Reshaping the interface of a minibinder against HyCI

The target is the bacterial hydrogenase 3 maturation endopeptidase HyCI, a protease that trims the large subunit of hydrogenase 3. The site addressed here combines acidic side chains on two helices, a hydrophobic patch running from a loop onto one of those helices, and a neighbouring strand.

Target sequence: MRPLIKDLFEPVPGGVTLVITVGNGLRSDDGAGPYIAAKAAEPHPGVALLDAGDKPENVLDKAVSFKPARTIIIDAADFGGQPGDIRLLPEDAIPSNTLTTHTFPLPVVAKMIAEDTGSEIFFIGIQPKSMAFGEGLSDEVRAAADLIVQYISA

Starting design, a minibinder of 84 residues: MSEVDLAREFARQHIRNYRRALEFYPLTPEQRRLAERELAKSERLLRYPDGEVARAIAAAPNPGSLREQARHGRYTGSFLDQVE

The predicted pose of the binder on its target:
């Protein structure tokens, strides 16, 4: 049985849950990750937040330093849902759901974290409405992002 | 630690992580080409004298300082785009 998304943000006894947000604030709903990172100023104790922007490989060493028991990677992903849908994605779906082909592959980043820390890895996708050049989230994606901020901060 | 030292420290992390990806993980031909290009930038930066590293840092368009980036563990790597 897959865990409910909200349950992934619950404290792990004796461990740290690391949330890594990925995205580009200059590409409309691809800015969901950076938005979440900016808004979740006070994560729940036992939750750490790391804003990777559009270069998740550049935060690898910092991510590993948390020695997380659980790592949640949050990115905009086209999984055929409605704008603002939030879905837990299987690891093998990550490359087909990323909207940039020029970043260091997220599955590689995730595998490197898992190998170095033993962390469980979860990928959460937010279905975008628009990825056009420009700042600002659609209403649907903003609502989804705000819900995730709530989960990080609870 | 100087910003030149921080840039070199980032370049070493970047080299390690990119070499690991290139050697041990399945990358598409395009991903491999891009990774090799990024790796080469970091390798060249480590061969720069201090003055050239400083120029690359100063020319980078990133509004945040390397000290802030290091403090938060969130390097943009924008100074690598200044490496020829």
């Amino acid at each position: 049985m897959r865990p409910l998304i909200k349950d992934l943000f619950e404290p792990v006894p004796g461990g740290v849950t690391l949330v890594i947000t990925v995205g580009n604030g200059l590409r409309s709903d691809d800015g969901a990750g950076p938005y979440i990172a900016a808004k979740a100023a006070e994560p729940h104790p036992g939750v750490a937040l790391l804003d990777a922007g559009d270069k998740p490989e550049n935060v690898l060493d910092k991510a590993v330093s948390f020695k997380p028991a659980r790592t949640i990677i949050i990115d905009a992903a086209d999984f055929g849902g409605q704008p603002g849908d939030i879905r837990l994605l299987p690891e093998d779906a990550i490359p087909s759901n990323t909207l940039t082909t020029h970043t260091f592959p997220l599955p590689v980043v995730a595998k490197m974290i898992a190998e170095d820390t033993g962390s469980e890895i979860f990928f959460i996708g937010i279905q975008p409405k628009s990825m056009a050049f420009g700042e600002g989230l659609s209403d649907e994606v903003r609502a989804a992002a705000d819900l995730i901020v709530q989960y990080i901060s609870a | 630690m100087s910003e030149v030292d921080l840039a070199r420290e980032f370049a070493r992390q970047h080299i390690r992580n990119y070499r690991r990806a290139l050697e041990f993980y399945p990358l598409t031909p395009e991903q491999r080409r891009l990774a090799e290009r990024e790796l080469a930038k970091s390798e060249r930066l480590l061969r720069y004298p201090d003055g050239e590293v400083a120029r690359a840092i100063a020319a980078a368009p990133n509004p945040g300082s390397l000290r802030e980036q290091a403090r938060h563990g969130r390097y943009t790597g924008s100074f690598l785009d200044q490496v020829e």

All structures and effects on binding described here are computed predictions, not laboratory measurements.

At the start, the binder's first helix supplies most of the interface. Its Q13, R16 and N17 gather around target D61, F10 rests on target N58, Y18 hydrogen bonds to target E57, and both Y18 and A21 lie against target F104. Binder R20 and the following loop's Y25 engage the target helix around M112 and E115. Binder L27 and Q31 meet target P105, while a distant binder loop, R74 to T76, reaches target D51 and N58. Each variant is made from the running best, initially the starting design, and compared with it. All substitutions are in the binder.

The variant L34D/P49S is predicted to leave binding about the same. In the second helix, L34 lies against target H102, which the aspartate only grazes. Loop position 49 has no steady contact with the target as either proline or serine. A backbone hydrogen bond from binder Y75 to target N58 also disappears, so neither it nor the leucine contact appears essential. The starting design remains the running best.

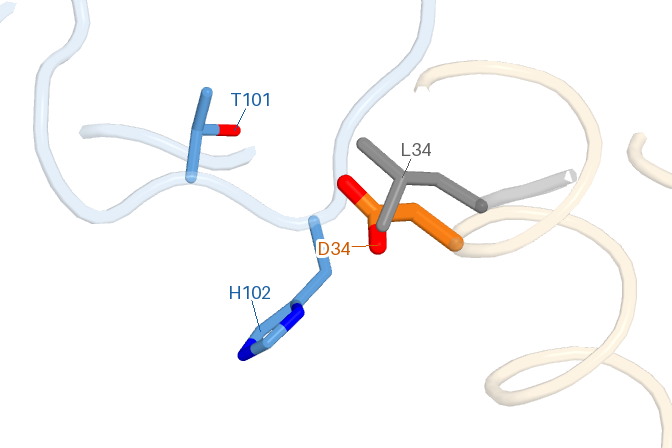
L34D beside target T101 and H102, with the old side chain in gray, the new one in orange and target residues in blue. Each close-up shows one of several predicted models, with close polar atoms joined by dashes; the discussion ignores those that don't recur across predictions.

Q13E/Q31A is predicted to weaken binding. Position 13 still touches target D61, but now places one negative charge near another. The alanine at 31 keeps a contact with target P105, although binder L27 loses its own. Charge repulsion and thinner packing are both plausible causes, and this pair cannot separate them. Neither substitution is kept.

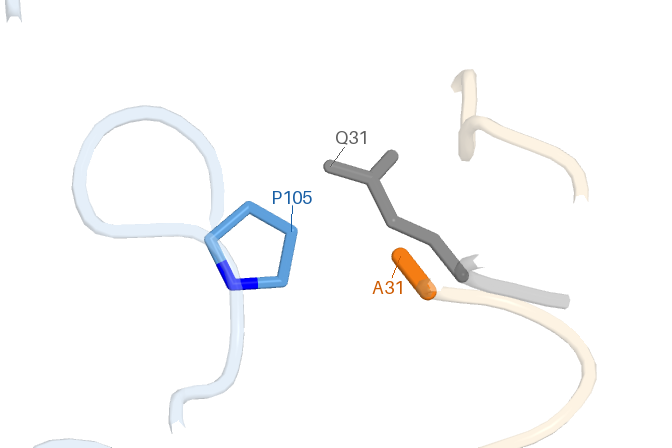
Q31A next to target P105.

L27V/R74Q is predicted to strengthen binding. The smaller valine leaves target P105 and only brushes target V108. At loop position 74, arginine's salt bridge to the side chain of target D51 gives way to a glutamine hydrogen bond with that residue's backbone, plus packing against target L50. A neutral amide may suit this strand better than a long, charged side chain, though the gain belongs to the pair. Both substitutions enter the running best.

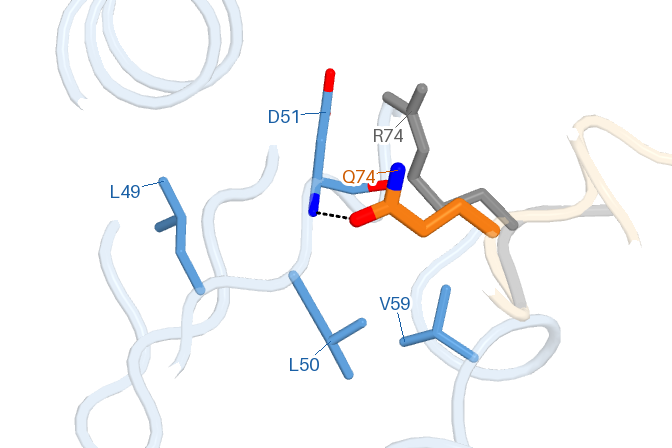
R74Q with target L49, L50, D51 and V59.

G73Y/Q74I is predicted to destabilize the complex severely. Beforehand, G73 sits just within reach of target N58, V59 and K62, and Q74 bonds to the target strand. The variant cannot be placed on the target with confidence, so its new contacts are unknown. Isoleucine's side chain cannot form the hydrogen bond, and tyrosine may be too bulky to replace glycine, but either explanation is an inference.

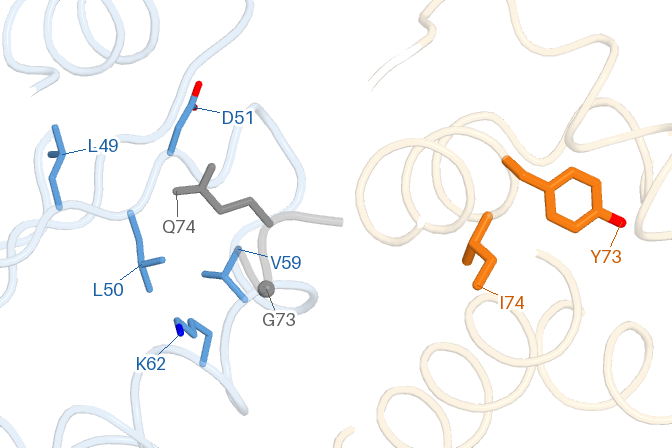
G73Y/Q74I laid onto the earlier design's pose, near target L50, D51, V59 and K62.

A35Y is predicted to diminish binding. Alanine at this second-helix position makes no lasting contact, whereas tyrosine reaches target H102 and F104 and hydrogen bonds to the backbone of target T103. Elsewhere, binder L34 gains target T101, but binder Q31 loses target P105 and binder Q74 loses target L50. The large ring may win its contacts by nudging the rest of the binder out of place. Alanine stays in the running best.

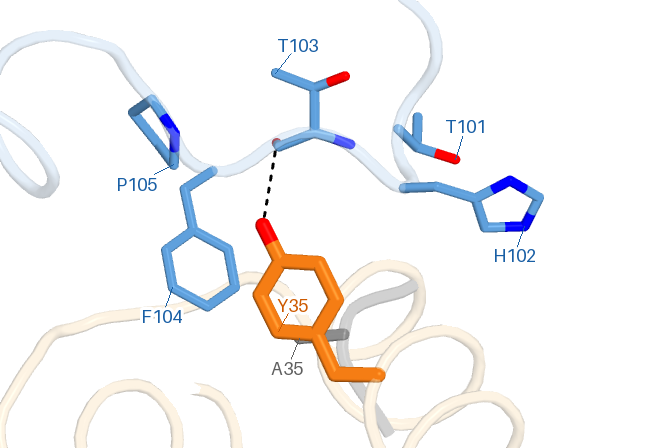
A35Y beside the target stretch from T101 to P105.

With H72N, predicted binding is essentially unchanged. Histidine and asparagine at this fourth-helix position both only skim target L50 and K62. Exchanging polar side chains at the rim seems to matter little here, and the substitution is not carried forward.

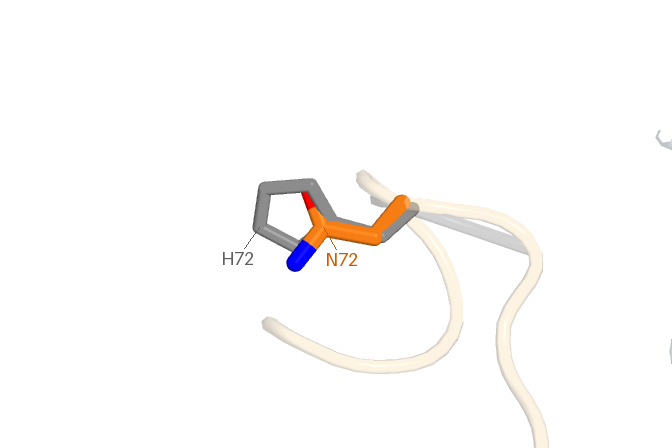
H72N, with no target residue close enough to be drawn.

R16H/A35P is predicted to weaken binding greatly. The shorter histidine loses the salt bridge from position 16 to target D61, and binder R20 also loses its bridge to target E115. Proline does touch target F104, and binder A21 gains target M112, but proline lacks the backbone hydrogen that a helix needs for regular bonding. Lost charge pairing and a strained second helix could each contribute.

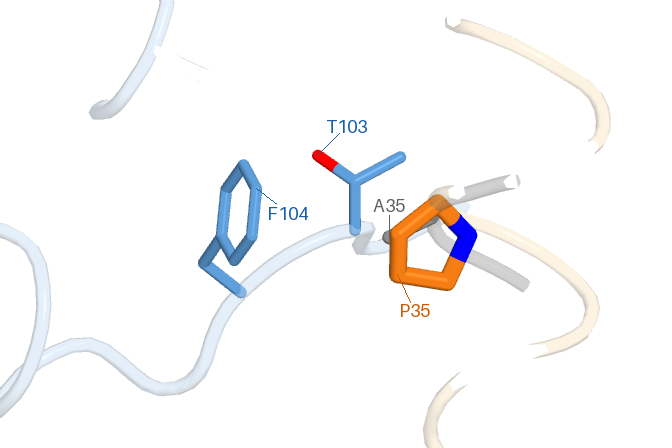
A35P with target T103 and F104.

Q31L/G73K is predicted to diminish binding sharply. Leucine keeps position 31 against target P105. The lysine settles on target L50, while neighbouring binder Q74 loses that same contact, which suggests competition for space. Across the interface, binder Y25 gives up its packing with target M112 and its hydrogen bond to target E115. The disturbance thus spreads well beyond the two substituted positions.

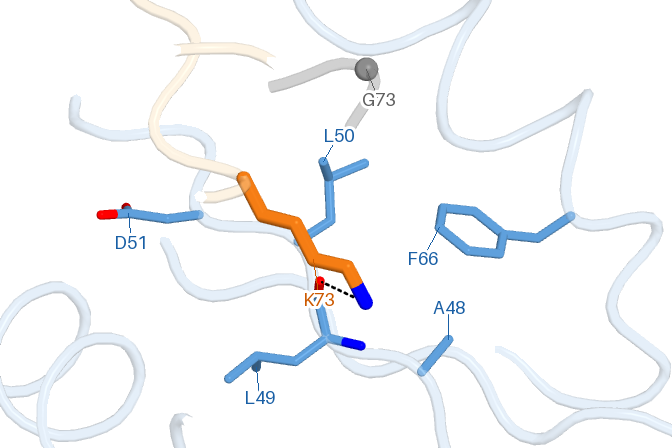
G73K, with the old binder laid onto the new pose, near target L49, L50, D51 and F66.

On its own, Q74K is predicted to destabilize the complex. Lysine forms a salt bridge with target D51, but gives up glutamine's backbone hydrogen bond and its packing against target L50. This isolates position 74 and suggests that fitting against the strand is worth more than pairing charges. An exposed salt bridge often yields little, because both partners are already well solvated by water.

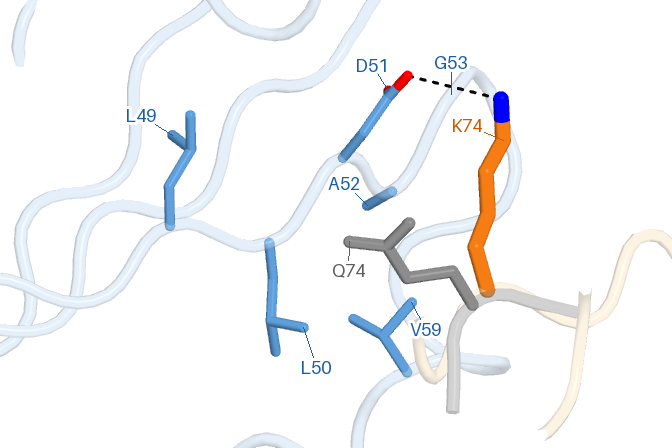
Q74K beside target L49 to G53 and V59.

Y18W is predicted to weaken binding. Both aromatic side chains lie against target E57 and F104, but only tyrosine hydrogen bonds to E57. Its hydroxyl appears well placed for that carboxylate, and the larger tryptophan ring offers no evident compensation. Y18 is retained.

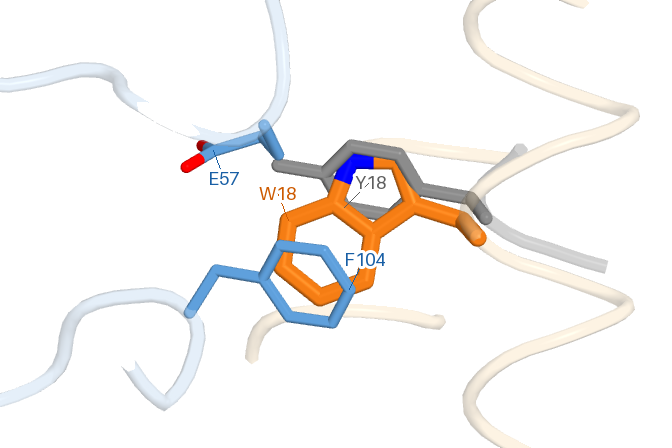
Y18W with target E57 and F104.

A35L is predicted to boost binding. Leucine reaches target F104, where alanine has no steady contact, and no other contacts are lost. Compared with the tyrosine and proline tried here, it probably offers a useful balance: hydrophobic enough to cover the aromatic ring, moderate in size, and comfortable in a helix. A35L joins L27V/R74Q in the running best.

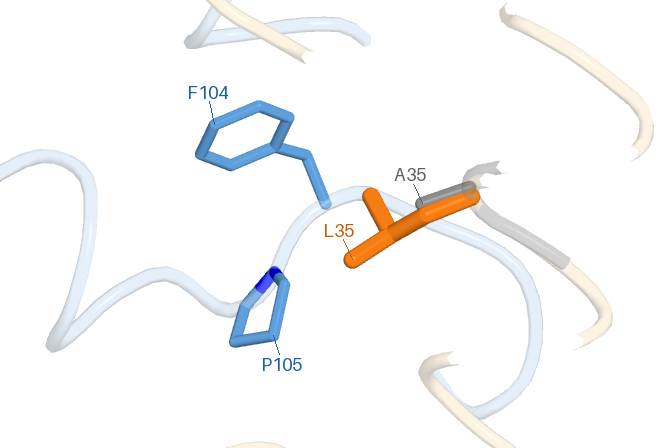
A35L beside target F104 and P105.

Q31L, now alone, is predicted to diminish binding. Glutamine and leucine both rest on target P105, so the contacts do not explain the loss. The result does show that adding hydrophobicity at an interface is no guarantee of a predicted gain, and Q31 stays.

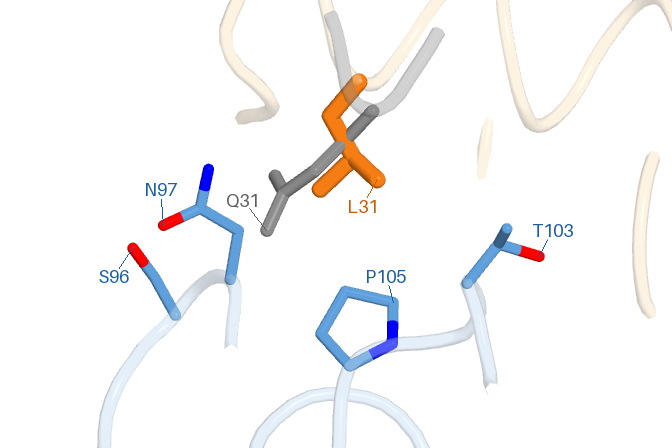
Q31L with target S96, N97, T103 and P105.

R20Y/Q31N is predicted to destabilize the complex markedly. R20 forms salt bridges with target E115 and D116 while lying across target M112. Tyrosine covers target V108, K111 and M112 and hydrogen bonds to E115, but carries no charge, and binder Y25 loses its own hold on K111 and M112. The shorter asparagine at 31 falls away from target P105. Hydrogen bonds also rearrange, with binder Q13 replacing N17 at target D61. The new ring may merely take over Y25's surface at the cost of the salt bridges, though Q31N could share the blame.

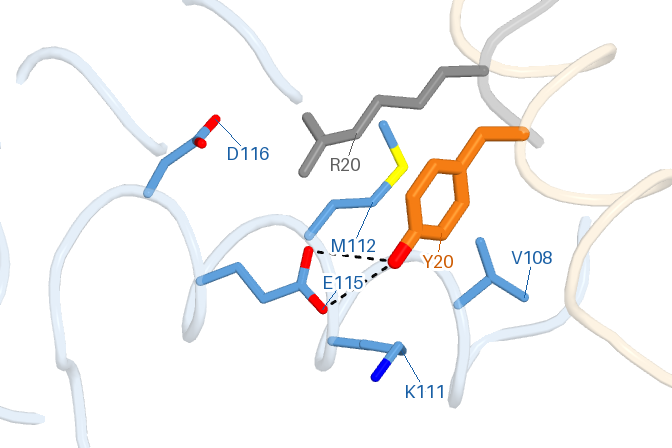
R20Y facing target V108, K111, M112, E115 and D116.

N17F/E38Q is predicted to weaken binding considerably. In the first helix, N17 touches target L60 and hydrogen bonds to target D61. Phenylalanine contacts both but cannot make that bond, leaving a nonpolar ring against a carboxylate. In the second helix, position 38 loses a marginal contact with target K55 along with its negative charge. The lost hydrogen bond is a plausible cause, but it is not isolated.

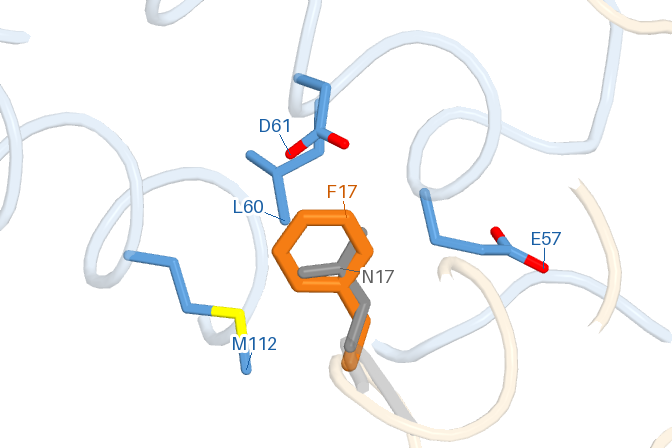
N17F among target E57, L60, D61 and M112.

N17R/R20P is predicted to diminish binding drastically. Arginine at 17 leaves target L60 and D61 for target F104, and proline at 20 loses the contacts with target M112, E115 and D116. The whole binder shifts, pulling its F10 from target N58 and its Q13 and R16 from target D61. New hydrogen bonds from binder H14 and Y25 do not make up for this. An oversized side chain and a proline within the first helix probably disrupt its fit together.

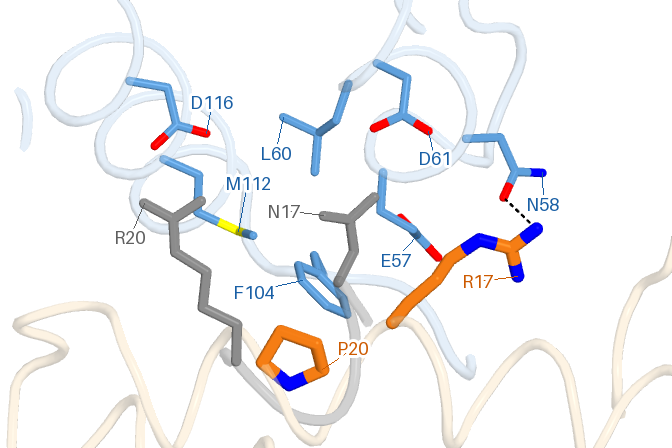
N17R/R20P with target residues including L60, D61, F104, M112 and D116.

The single substitution R16Y is predicted to weaken binding. The salt bridge to target D61 disappears, and tyrosine finds no stable partner in its place. Together with the earlier variant carrying histidine here, this suggests that position 16 needs both reach and positive charge.

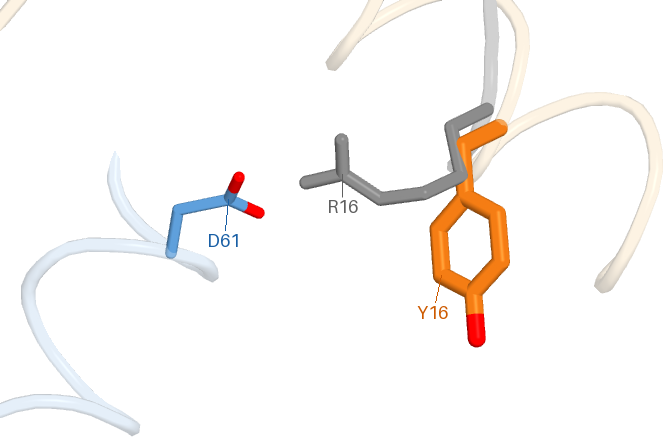
R16Y next to target D61.

V27L/Q74R, which restores two starting residues, is predicted to destabilize the complex. Leucine regains firm contact with target P105, and the backbone of binder Y75 again bonds to target N58. Arginine lies against target D51 and V59, but lacks glutamine's contact with target L50 and its hydrogen bond to the D51 backbone. This agrees with Q74K in favoring glutamine, while valine's separate contribution remains unknown. V27 and Q74 stay.

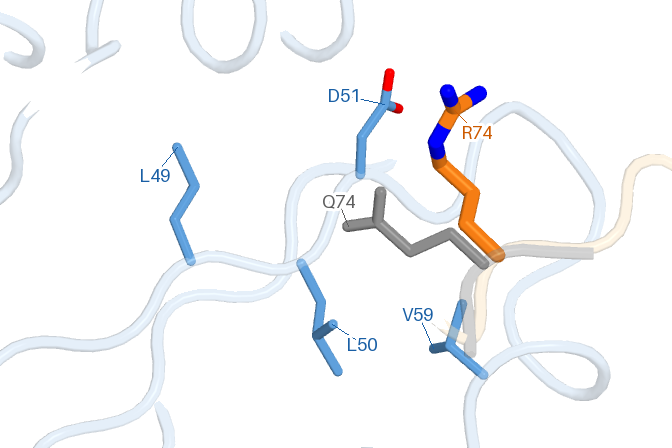
Q74R with target L49, L50, D51 and V59.

R20K/L34D is predicted to make little difference to binding. Lysine preserves the packing against target M112 and the salt bridge to target D116, though not the one to E115, and binder N17 picks up M112. Position 34 goes from no steady contact to a faint one with target T103. Set against the variants with tyrosine or proline at 20, this suggests that a long, positive side chain is what matters there. The running best is unchanged.

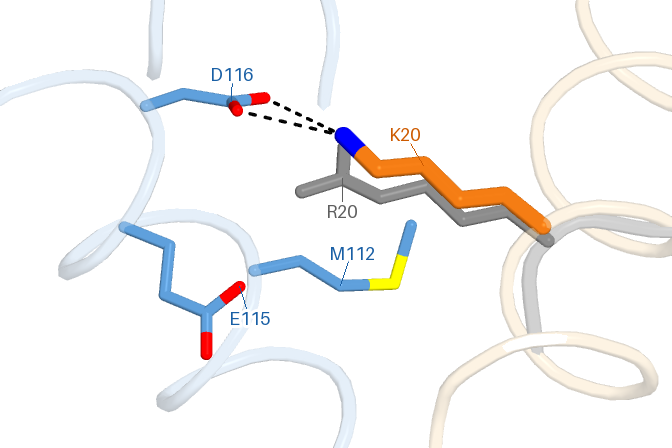
R20K facing target M112, E115 and D116.

Y75K is predicted to weaken binding greatly. Tyrosine only grazes target N58, and lysine makes no lasting contact, so little changes at the position itself. However, neighbouring binder Q74 loses both target L50 and its hydrogen bond to the backbone of target D51, and a new salt bridge from binder D81 to target K55 does not compensate. Y75 probably supports the loop shape that presents Q74, a reminder that a residue can matter with almost no direct contact.

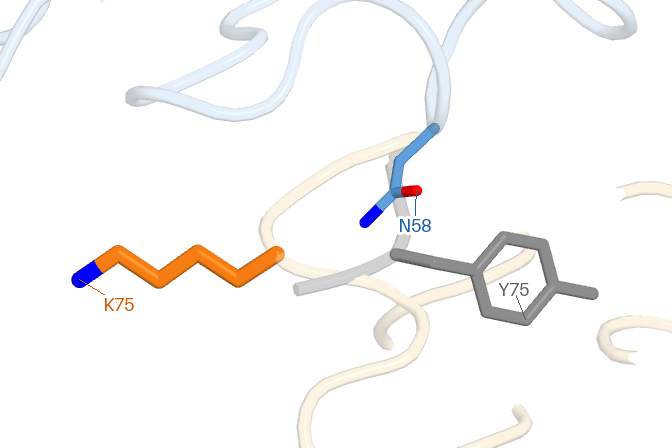
Y75K near target N58.

The best design overall carries L27V/A35L/R74Q. It is predicted to bind far better than the starting design, and its interface is modelled with confidence.

Final sequence: MSEVDLAREFARQHIRNYRRALEFYPVTPEQRRLLERELAKSERLLRYPDGEVARAIAAAPNPGSLREQARHGQYTGSFLDQVE

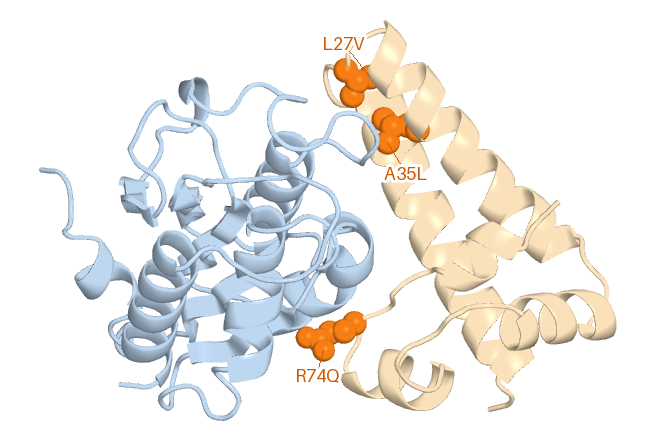
The final complex, with the target in pale blue, the binder in pale orange and the side chains of L27V/A35L/R74Q as orange spheres.

The predictions favor a binder that meets this target's acidic helices with positive charges and well-placed hydrogen bond donors. On the binder's first helix, that means arginine at 16 and a small amide at 17 for target D61, tyrosine at 18 for target E57, and arginine or perhaps lysine at 20 for target D116. Binder F10, Q13, A21, Y25 and T76 complete the modelled interface, although none is varied alone. At the target's hydrophobic loop, the preferred binder residues are a medium-sized leucine at 35 against F104 and glutamine at 31 against P105. At the target strand, the preference is for a neutral glutamine at binder 74 that bonds to the backbone, with G73 and Y75 kept on either side. Binder positions 34, 49 and 72 appear tolerant of the substitutions tried.

The predictions argue against positive residues at binder 74 or 75, a bulky aromatic at 35, leucine at 31, and trading the first helix's polar bonds for larger rings. With less certainty, because these come from paired substitutions, they also disfavor an acid near target D61, large side chains at binder 73, and proline in the contacting helices. Throughout, a new contact is worth judging by what it displaces as well as by what it adds.